# Nanobody mutations at an interface with RelE

The target is the bacterial addiction module toxin RelE.

Target sequence: MTYRILYTEEAARRIGKLDKAVKERVGKAIKKLSEQPELGKRLTGLLSDRWSYRVGDWRILYKVKKNEVLILILTVGHRREVYDL

Starting nanobody, numbered sequentially along the chain: EVQLVESGGGLVQAGGSLRLFCAASGFTLSKYDVAWLRQAPGKRREWVAYIFSDGRTVYADSVRDRFTISRDNAKNTVSLQMNSLKPEDTAIYFCAAQRPNDDGYIYYLGGFDHWGQGTQVTVSS

In silico complex, binder last:
Amino acid sequence: MTYRILYTEEAARRIGKLDKAVKERVGKAIKKLSEQPELGKRLTGLLSDRWSYRVGDWRILYKVKKNEVLILILTVGHRREVYDL
Amino acid sequence: EVQLVESGGGLVQAGGSLRLFCAASGFTLSKYDVAWLRQAPGKRREWVAYIFSDGRTVYADSVRDRFTISRDNAKNTVSLQMNSLKPEDTAIYFCAAQRPNDDGYIYYLGGFDHWGQGTQVTVSS
């Protein structure tokens, strides 16, 4: 079952700033997530269903909405920015 | 001519309700995905609700269970029912429409083809 991928404006903006090679890797990772949304790591967060998927030094932060068969991509960033901001 | 026009904004007390309408002319809205977005003073524009052309809906966490997006294809409109309004909901509300992606699974919350001019919603305490 393939999930629909919905990008926030923030996520689209950050992806647009990536180097071409990184953008391609991130794009491929998001396609994998559309087929297997639980490939990422579920984050600690009592009130949110947030996940993180690793692509080299970059992280994709996302939510899985199972009932809607949808993934919401919240942001993409360097691992230091996503975790340690 | 192609237009989206919002209506239904106004002043309402906290706890109250409003219904916003988004009417399309010059194109068939049922073929589009439609979003409501809002912008409060000094803030970035944020999405609040999205309805796919196939009728599926998704909401921002801040409005989940209070707002309902729906479409009426016969009237070429989309609406936003806003219940249990809070002062934090005060903003200019925009409707926006985008064509579904040909891939069928990749969509952008900021890549809209058509935008309305916005309608003011003010929630007083």

All structures and outcomes here come from a structural model, so they are plausible predictions that no measurement has confirmed.

## CDR3 residues 106 to 108

Round 1 mutates nanobody Tyr108 to Phe, for a predicted gain. The starting design has no reliable placement on RelE, whereas the mutant settles with Phe108 against target Tyr7 and Ala12. Only a hydroxyl is removed, which suggests that this patch suits a fully nonpolar ring. The mutant becomes the baseline.

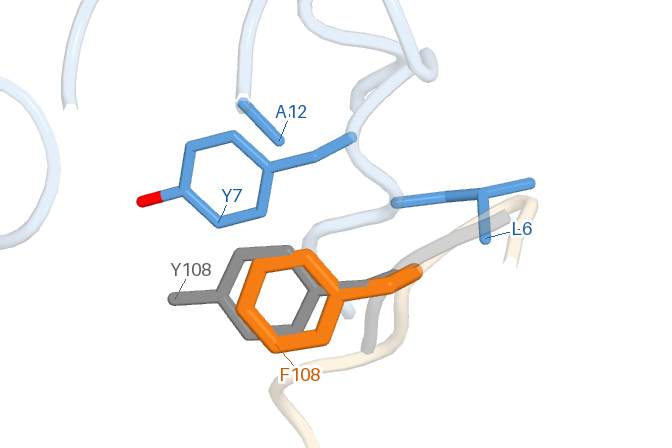
Tyr108 to Phe, with the old side chain in gray, the new one in orange, and target Leu6, Tyr7 and Ala12 in blue. Each close-up shows one of several predicted models, with close polar atoms joined by dashes; the discussion ignores those that don't recur across predictions.

Round 2 combines Ile106 to Thr with Tyr107 to Asp, and the predicted loss is large. In the baseline, Ile106 touches target Tyr7, while Tyr107 lies against target Arg4 and Leu6 and makes backbone hydrogen bonds with target Ile5 and Tyr7. The mutant cannot be placed reliably, perhaps because smaller polar side chains cover this target strand poorly. Neither mutation is kept.

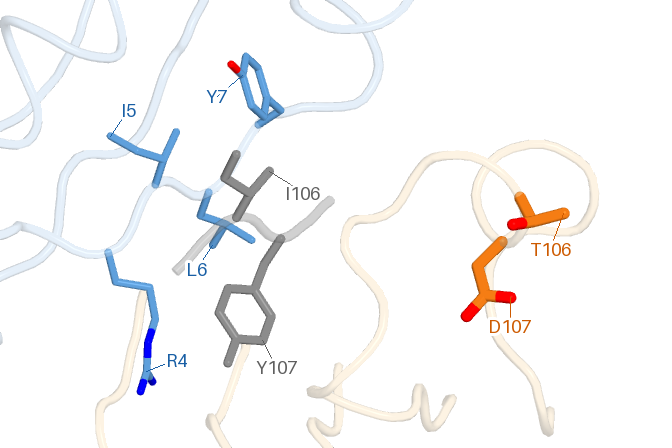
Tyr107 to Asp and Ile106 to Thr, overlaid on the baseline pose beside target Arg4, Ile5, Leu6 and Tyr7.

## CDR2 and the strand-pairing segment of CDR3

In round 3, Phe52 to Ala and Leu109 to Phe bring a large predicted loss. Baseline Phe52, in CDR2, covers target Arg4, Leu6 and Leu70. Leu109 runs along target Leu6, Tyr7 and Thr8, pairing with the backbone of that tyrosine. No clear binding mode survives, which could reflect a gap at 52, crowding at 109 or both.

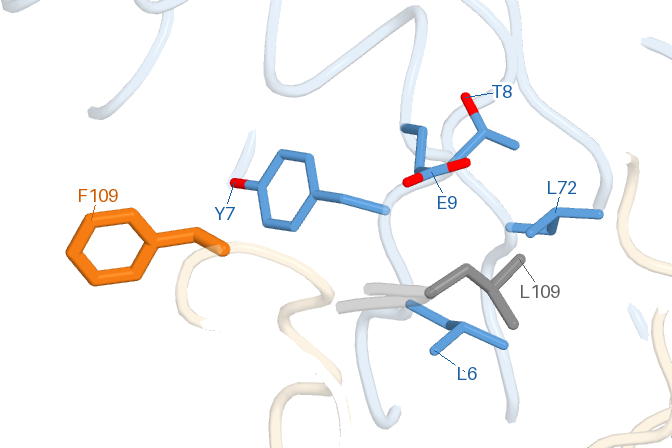
Leu109 to Phe, superimposed on the baseline pose near target Leu6, Tyr7, Thr8 and Leu72.

Round 4 introduces Arg56 to Tyr, Val58 to Glu and Phe108 to Leu. A large predicted loss follows, and the nanobody's position becomes uncertain. Baseline Arg56 hydrogen-bonds to the backbone of target Glu68 and Val69, Val58 meets target Lys65 and Leu70, and Phe108 meets target Tyr7 and Ala12. A charge beside that leucine or the loss of the ring at 108 may be costly, but the effects cannot be separated.

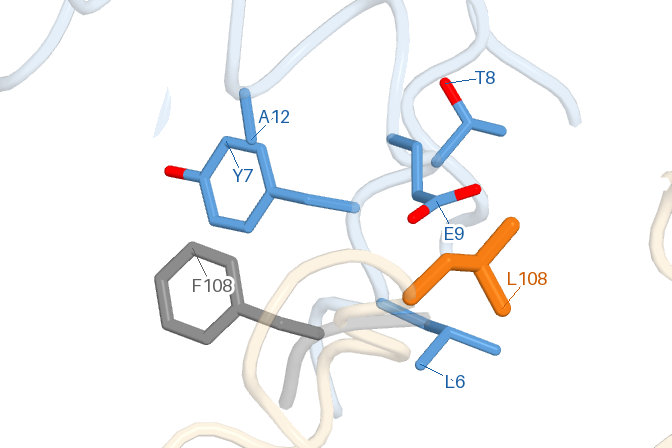
Phe108 to Leu, overlaid on the baseline pose near target Tyr7, Glu9 and Ala12.

Phe52 to Met, alone in round 5, produces a large predicted loss. Methionine is also hydrophobic, yet the model no longer finds a dependable complex. The surface formed by target Arg4, Leu6 and Leu70 appears to favor a flat, rigid ring over a flexible chain.

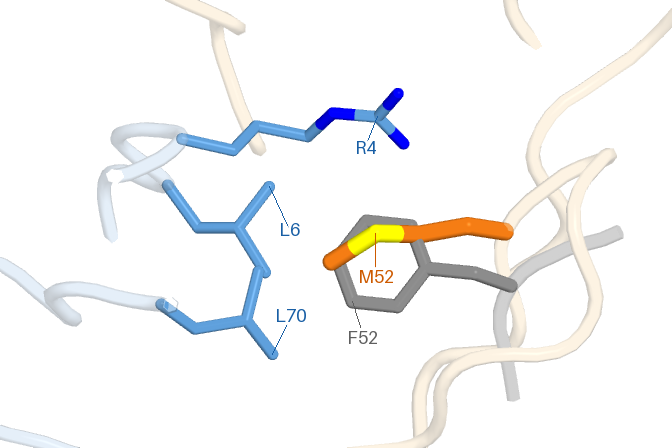
Phe52 to Met beside target Arg4, Leu6 and Leu70.

Round 6 changes Phe52 to Asn, Gly104 to Phe and Phe108 to Tyr, at a large predicted loss. The mutations remove the ring over target Leu6, add bulk where Gly104 only grazes target Arg4, and restore the hydroxyl at 108. The resulting lack of a settled placement agrees with rounds 1 and 5, so little can be concluded about position 104.

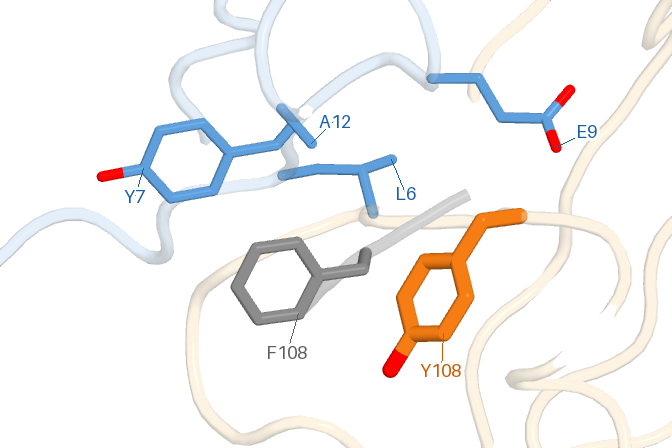
Phe108 to Tyr, laid onto the baseline pose near target Leu6, Tyr7, Glu9 and Ala12.

For round 7, Arg56 to Tyr accompanies Tyr107 to Glu, and the result is a large predicted loss. Baseline Arg56 sits close to the like charge of target Arg4, so removing it and adding an acid at 107 might seem favorable. The mutant nevertheless has no well-defined pose. Any electrostatic benefit may be outweighed by losing the arginine's hydrogen bonds or the ring at 107.

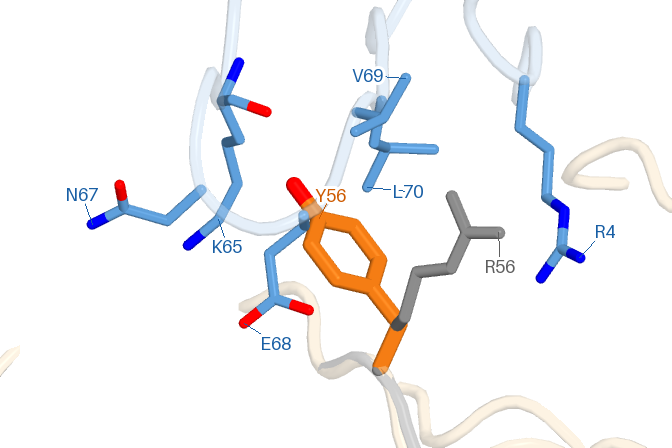
Arg56 to Tyr, overlaid on the baseline pose among target Arg4, Glu68, Val69 and Leu70.

Round 8 tests Phe52 to Tyr, Tyr105 to Pro and Tyr107 to Phe, with a large predicted loss. Baseline Tyr105 touches target Thr2 and forms a backbone hydrogen bond with target Ile5. Proline lacks an amide hydrogen and restricts the backbone, so disrupted strand pairing could explain why no reliable complex emerges. The hydroxyl changes at 52 and 107 may also contribute.

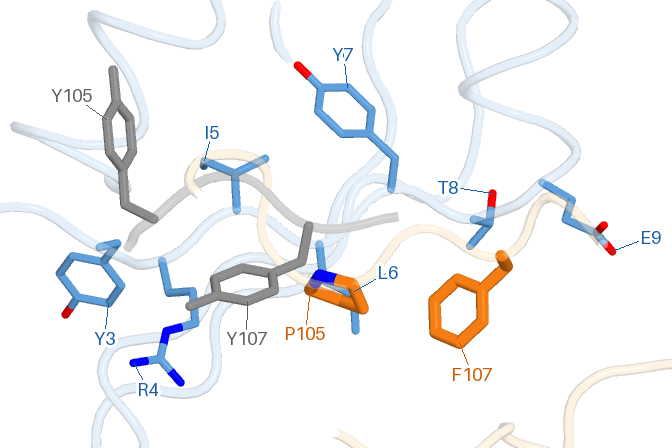
Tyr107 to Phe and Tyr105 to Pro, superimposed on the baseline pose along target Tyr3 through Glu9.

Round 9 groups Tyr105 to Pro, Tyr107 to Phe and Leu109 to Phe, and the predicted loss is again large. All three original residues hydrogen-bond to the target backbone at Ile5 or Tyr7. Placement becomes unreliable even with Phe52 intact, suggesting that CDR2 cannot make up for these changes in CDR3.

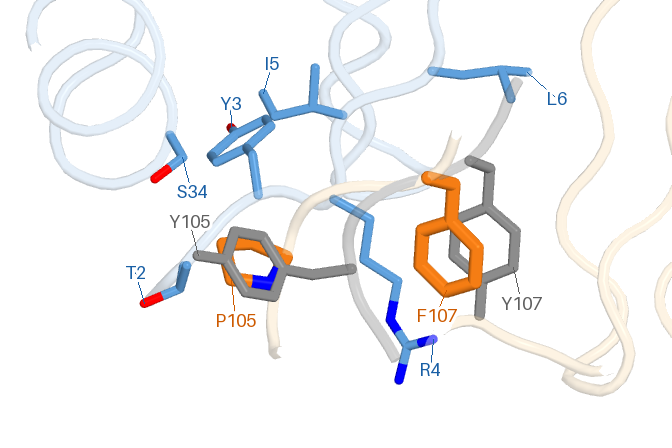
Tyr105 to Pro and Tyr107 to Phe beside target Thr2 through Leu6 and Ser34.

Arg56 to Ile, Val58 to Ile and Tyr107 to Pro give a predicted loss in round 10. The CDR2 mutations alter side chains facing target Glu68, Lys65 and Leu70, and the mutant's own contacts are uncertain. Proline is a plausible cause, since it cannot donate a backbone hydrogen bond where Tyr107 pairs with the target strand, but it is not tested alone.

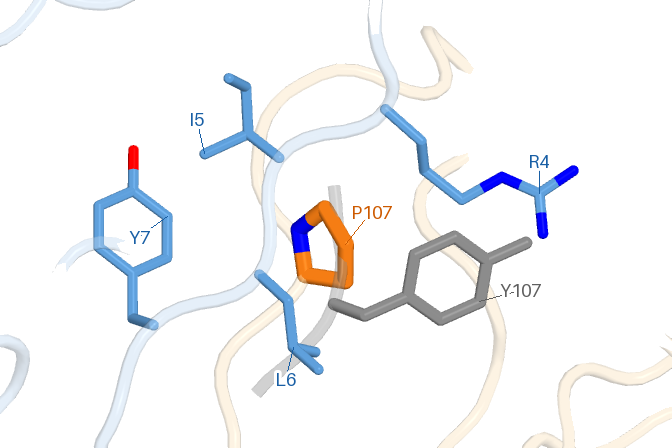
Tyr107 to Pro beside target Arg4, Ile5, Leu6 and Tyr7.

Round 11 pairs Arg56 to Trp with Tyr107 to Met, yielding a predicted loss and no trustworthy pose. Tryptophan may be too bulky beside target Glu68, or methionine may replace the ring over target Arg4 and Leu6 poorly. The baseline still differs from the start only by Phe108.

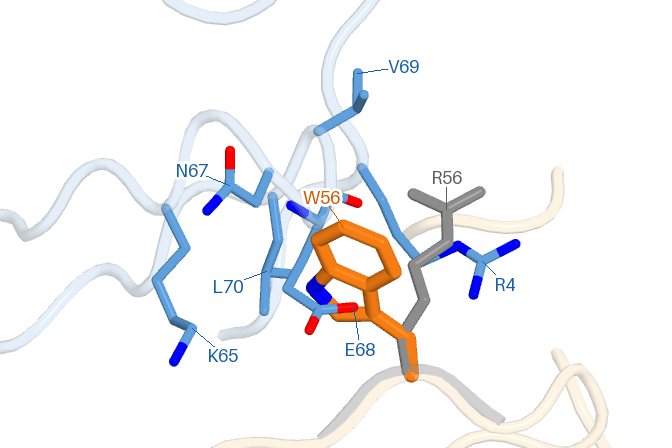
Arg56 to Trp, overlaid on the baseline pose among target Arg4, Glu68, Val69 and Leu70.

## Positions facing target Leu6, Glu9 and Glu68

Round 12 mutates Tyr50 to Leu, Arg56 to Ile and Gly110 to Val, for a large predicted gain. Leu50 keeps the contact with target Leu6. Ile56 gives up the arginine's hydrogen bonds but still touches target Glu68, and it removes the positive charge near target Arg4. Val110 rests against target Glu9, which glycine hardly reaches.

Elsewhere, nanobody Val58 gains contact with target Leu6 and nanobody Tyr105 with target Ile5, while Phe108 loses target Ala12. Less repulsion and added packing are both plausible causes of the gain. All three mutations enter the baseline.

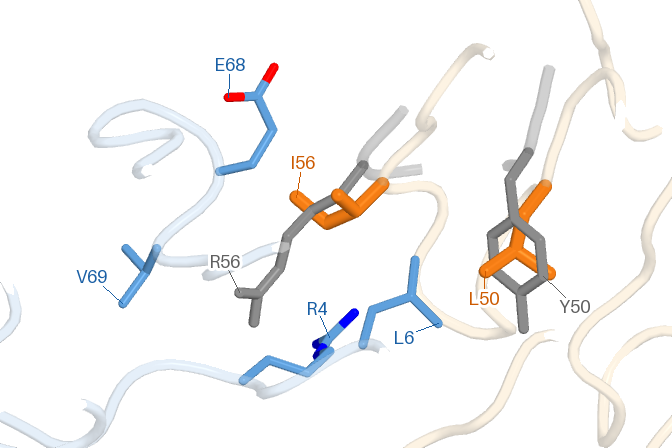
Arg56 to Ile and Tyr50 to Leu near target Arg4, Leu6, Glu68 and Val69.

Changing Val110 to Gly in round 13 leads to a predicted loss. Position 110 again only brushes target Glu9, and a new salt bridge between that glutamate and nanobody Arg45 does not compensate. This isolates a contribution from valine, probably through packing against the glutamate's aliphatic portion. Val110 stays.

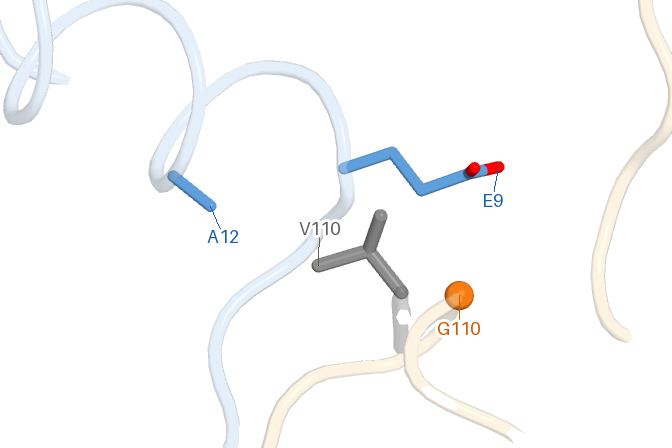
Val110 to Gly beside target Glu9 and Ala12.

In round 14, Leu50 to Tyr and Ile106 to Ser together give a predicted gain. Tyr50 contacts target Leu6 as leucine does, while Ser106 only skims target Ile5 and Tyr7, giving up the isoleucine's closer contact with that tyrosine. Nanobody Ile56 now reaches target Arg4, but Val58 loses target Leu6 and Tyr105 loses target Thr2. These contacts do not readily explain the gain. Both mutations carry forward into the new baseline.

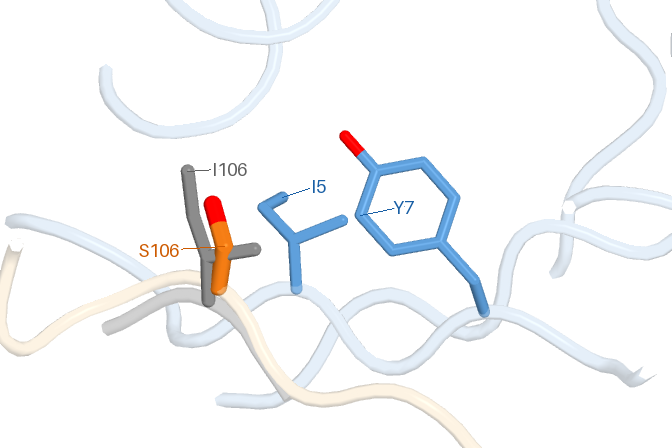
Ile106 to Ser beside target Ile5 and Tyr7.

Round 15 applies Val110 to Gly to this baseline, and the predicted loss is large. Contact with target Glu9 fades as before, but nanobody Ile56 also loses target Arg4, and nanobody Tyr107 loses target Leu6. Valine, which is retained, may therefore help seat the wider interface, perhaps by limiting the flexibility of CDR3.

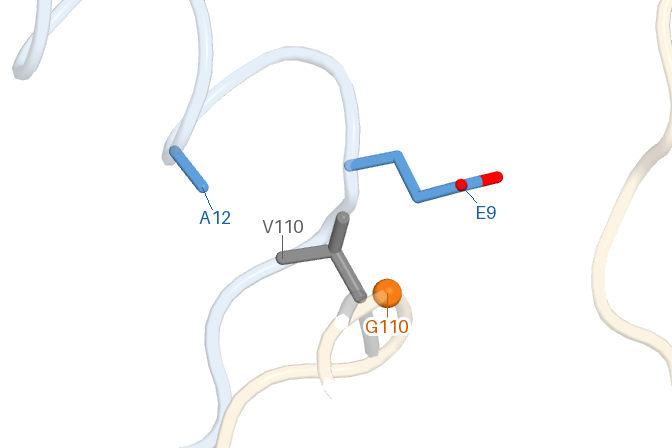
Val110 to Gly, shown with target Glu9 and Ala12.

## CDR2 and CDR3 around target Arg4 to Tyr7

Round 16 combines Tyr50 to Ile, Tyr107 to Trp and Leu109 to His, resulting in a large predicted loss. All three baseline side chains touch target Leu6, and their replacement leaves no convincing placement. A larger ring at 107 or a polar one at 109 may fit this cluster poorly, though no single mutation can be blamed.

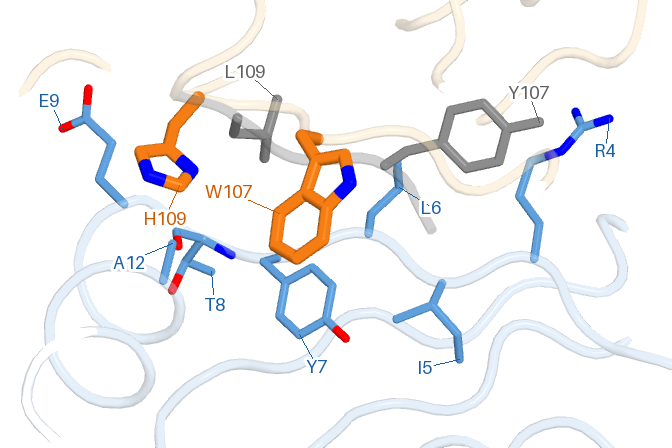
Tyr107 to Trp and Leu109 to His, laid onto the baseline pose along target Arg4 through Glu9 and Ala12.

With Ile56 to Tyr, Asp102 to Pro and Ser106 to Ile, round 17 shows a large predicted loss. Tyr56 keeps the contacts with target Arg4 and Glu68, position 102 has no persistent target contact in either form, and position 106 still only grazes target Ile5 and Tyr7. Nanobody Tyr105 loses its packing against target Ile5, but the contacts explain little of so large a loss. Proline may alter the shape of the loop. None of these mutations is kept.

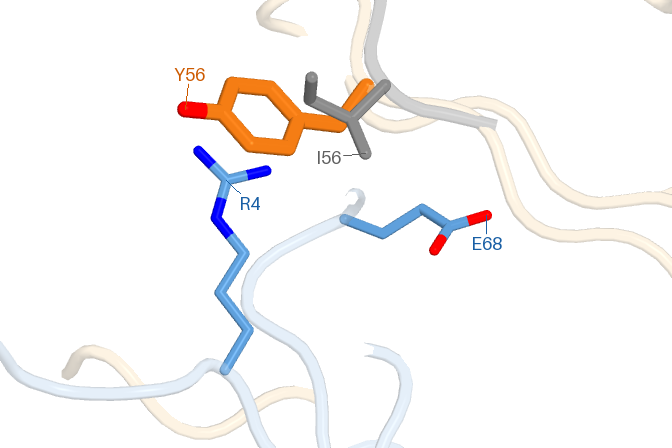
Ile56 to Tyr beside target Arg4 and Glu68.

## The whole interface

The best design is the round 14 baseline, which differs from the start by Arg56 to Ile, Ile106 to Ser, Tyr108 to Phe and Gly110 to Val. It represents a large predicted gain over the start, and its interface is modelled with moderate confidence.

Final sequence: EVQLVESGGGLVQAGGSLRLFCAASGFTLSKYDVAWLRQAPGKRREWVAYIFSDGITVYADSVRDRFTISRDNAKNTVSLQMNSLKPEDTAIYFCAAQRPNDDGYSYFLVGFDHWGQGTQVTVSS

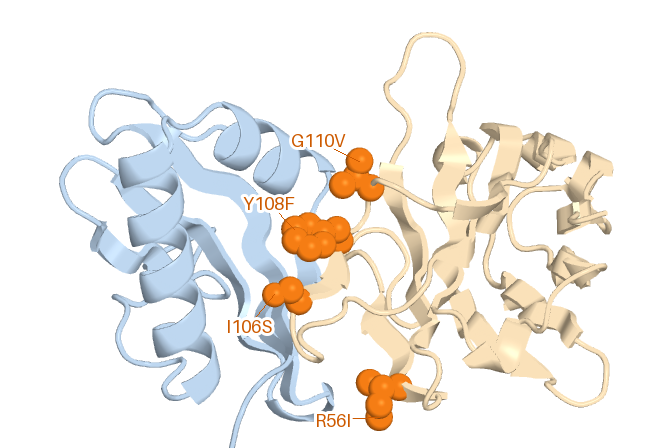
The final complex, with RelE in pale blue, the nanobody in pale orange and the side chains that differ from the start as orange spheres.

The predictions favor a binder whose CDR3 pairs with the RelE backbone at Ile5 and Tyr7, here through nanobody Tyr105, Tyr107 and Leu109, with side chains covering target Arg4 through Thr8. Single mutations give the clearest preferences: Phe over Tyr at 108 against target Tyr7, Val over Gly at 110 against target Glu9, and Phe over Met at 52 against target Arg4 and Leu70.

Combined mutations give weaker support to an uncharged, branched Ile56 between target Arg4 and Glu68, and to a small Ser106 together with Tyr50, which lies on target Leu6. The modelled interface also places nanobody Val58 against target Lys65 and Leu70 and nanobody Trp47 against target Leu72, with salt bridges from nanobody Asp54 to target Arg4 and from nanobody Asp61 to target Lys63. Asp61 also lies near the like charge of target Asp49. None of these four nanobody positions is tested alone.

The predictions disfavor removing the ring at 52, adding a hydroxyl at 108 or leaving glycine at 110. Less directly, they argue against proline in the pairing segment, replacement of Tyr107 or Leu109, and a bulky aromatic residue at 56, since every variant with one of these changes shows a predicted loss, though always alongside other mutations.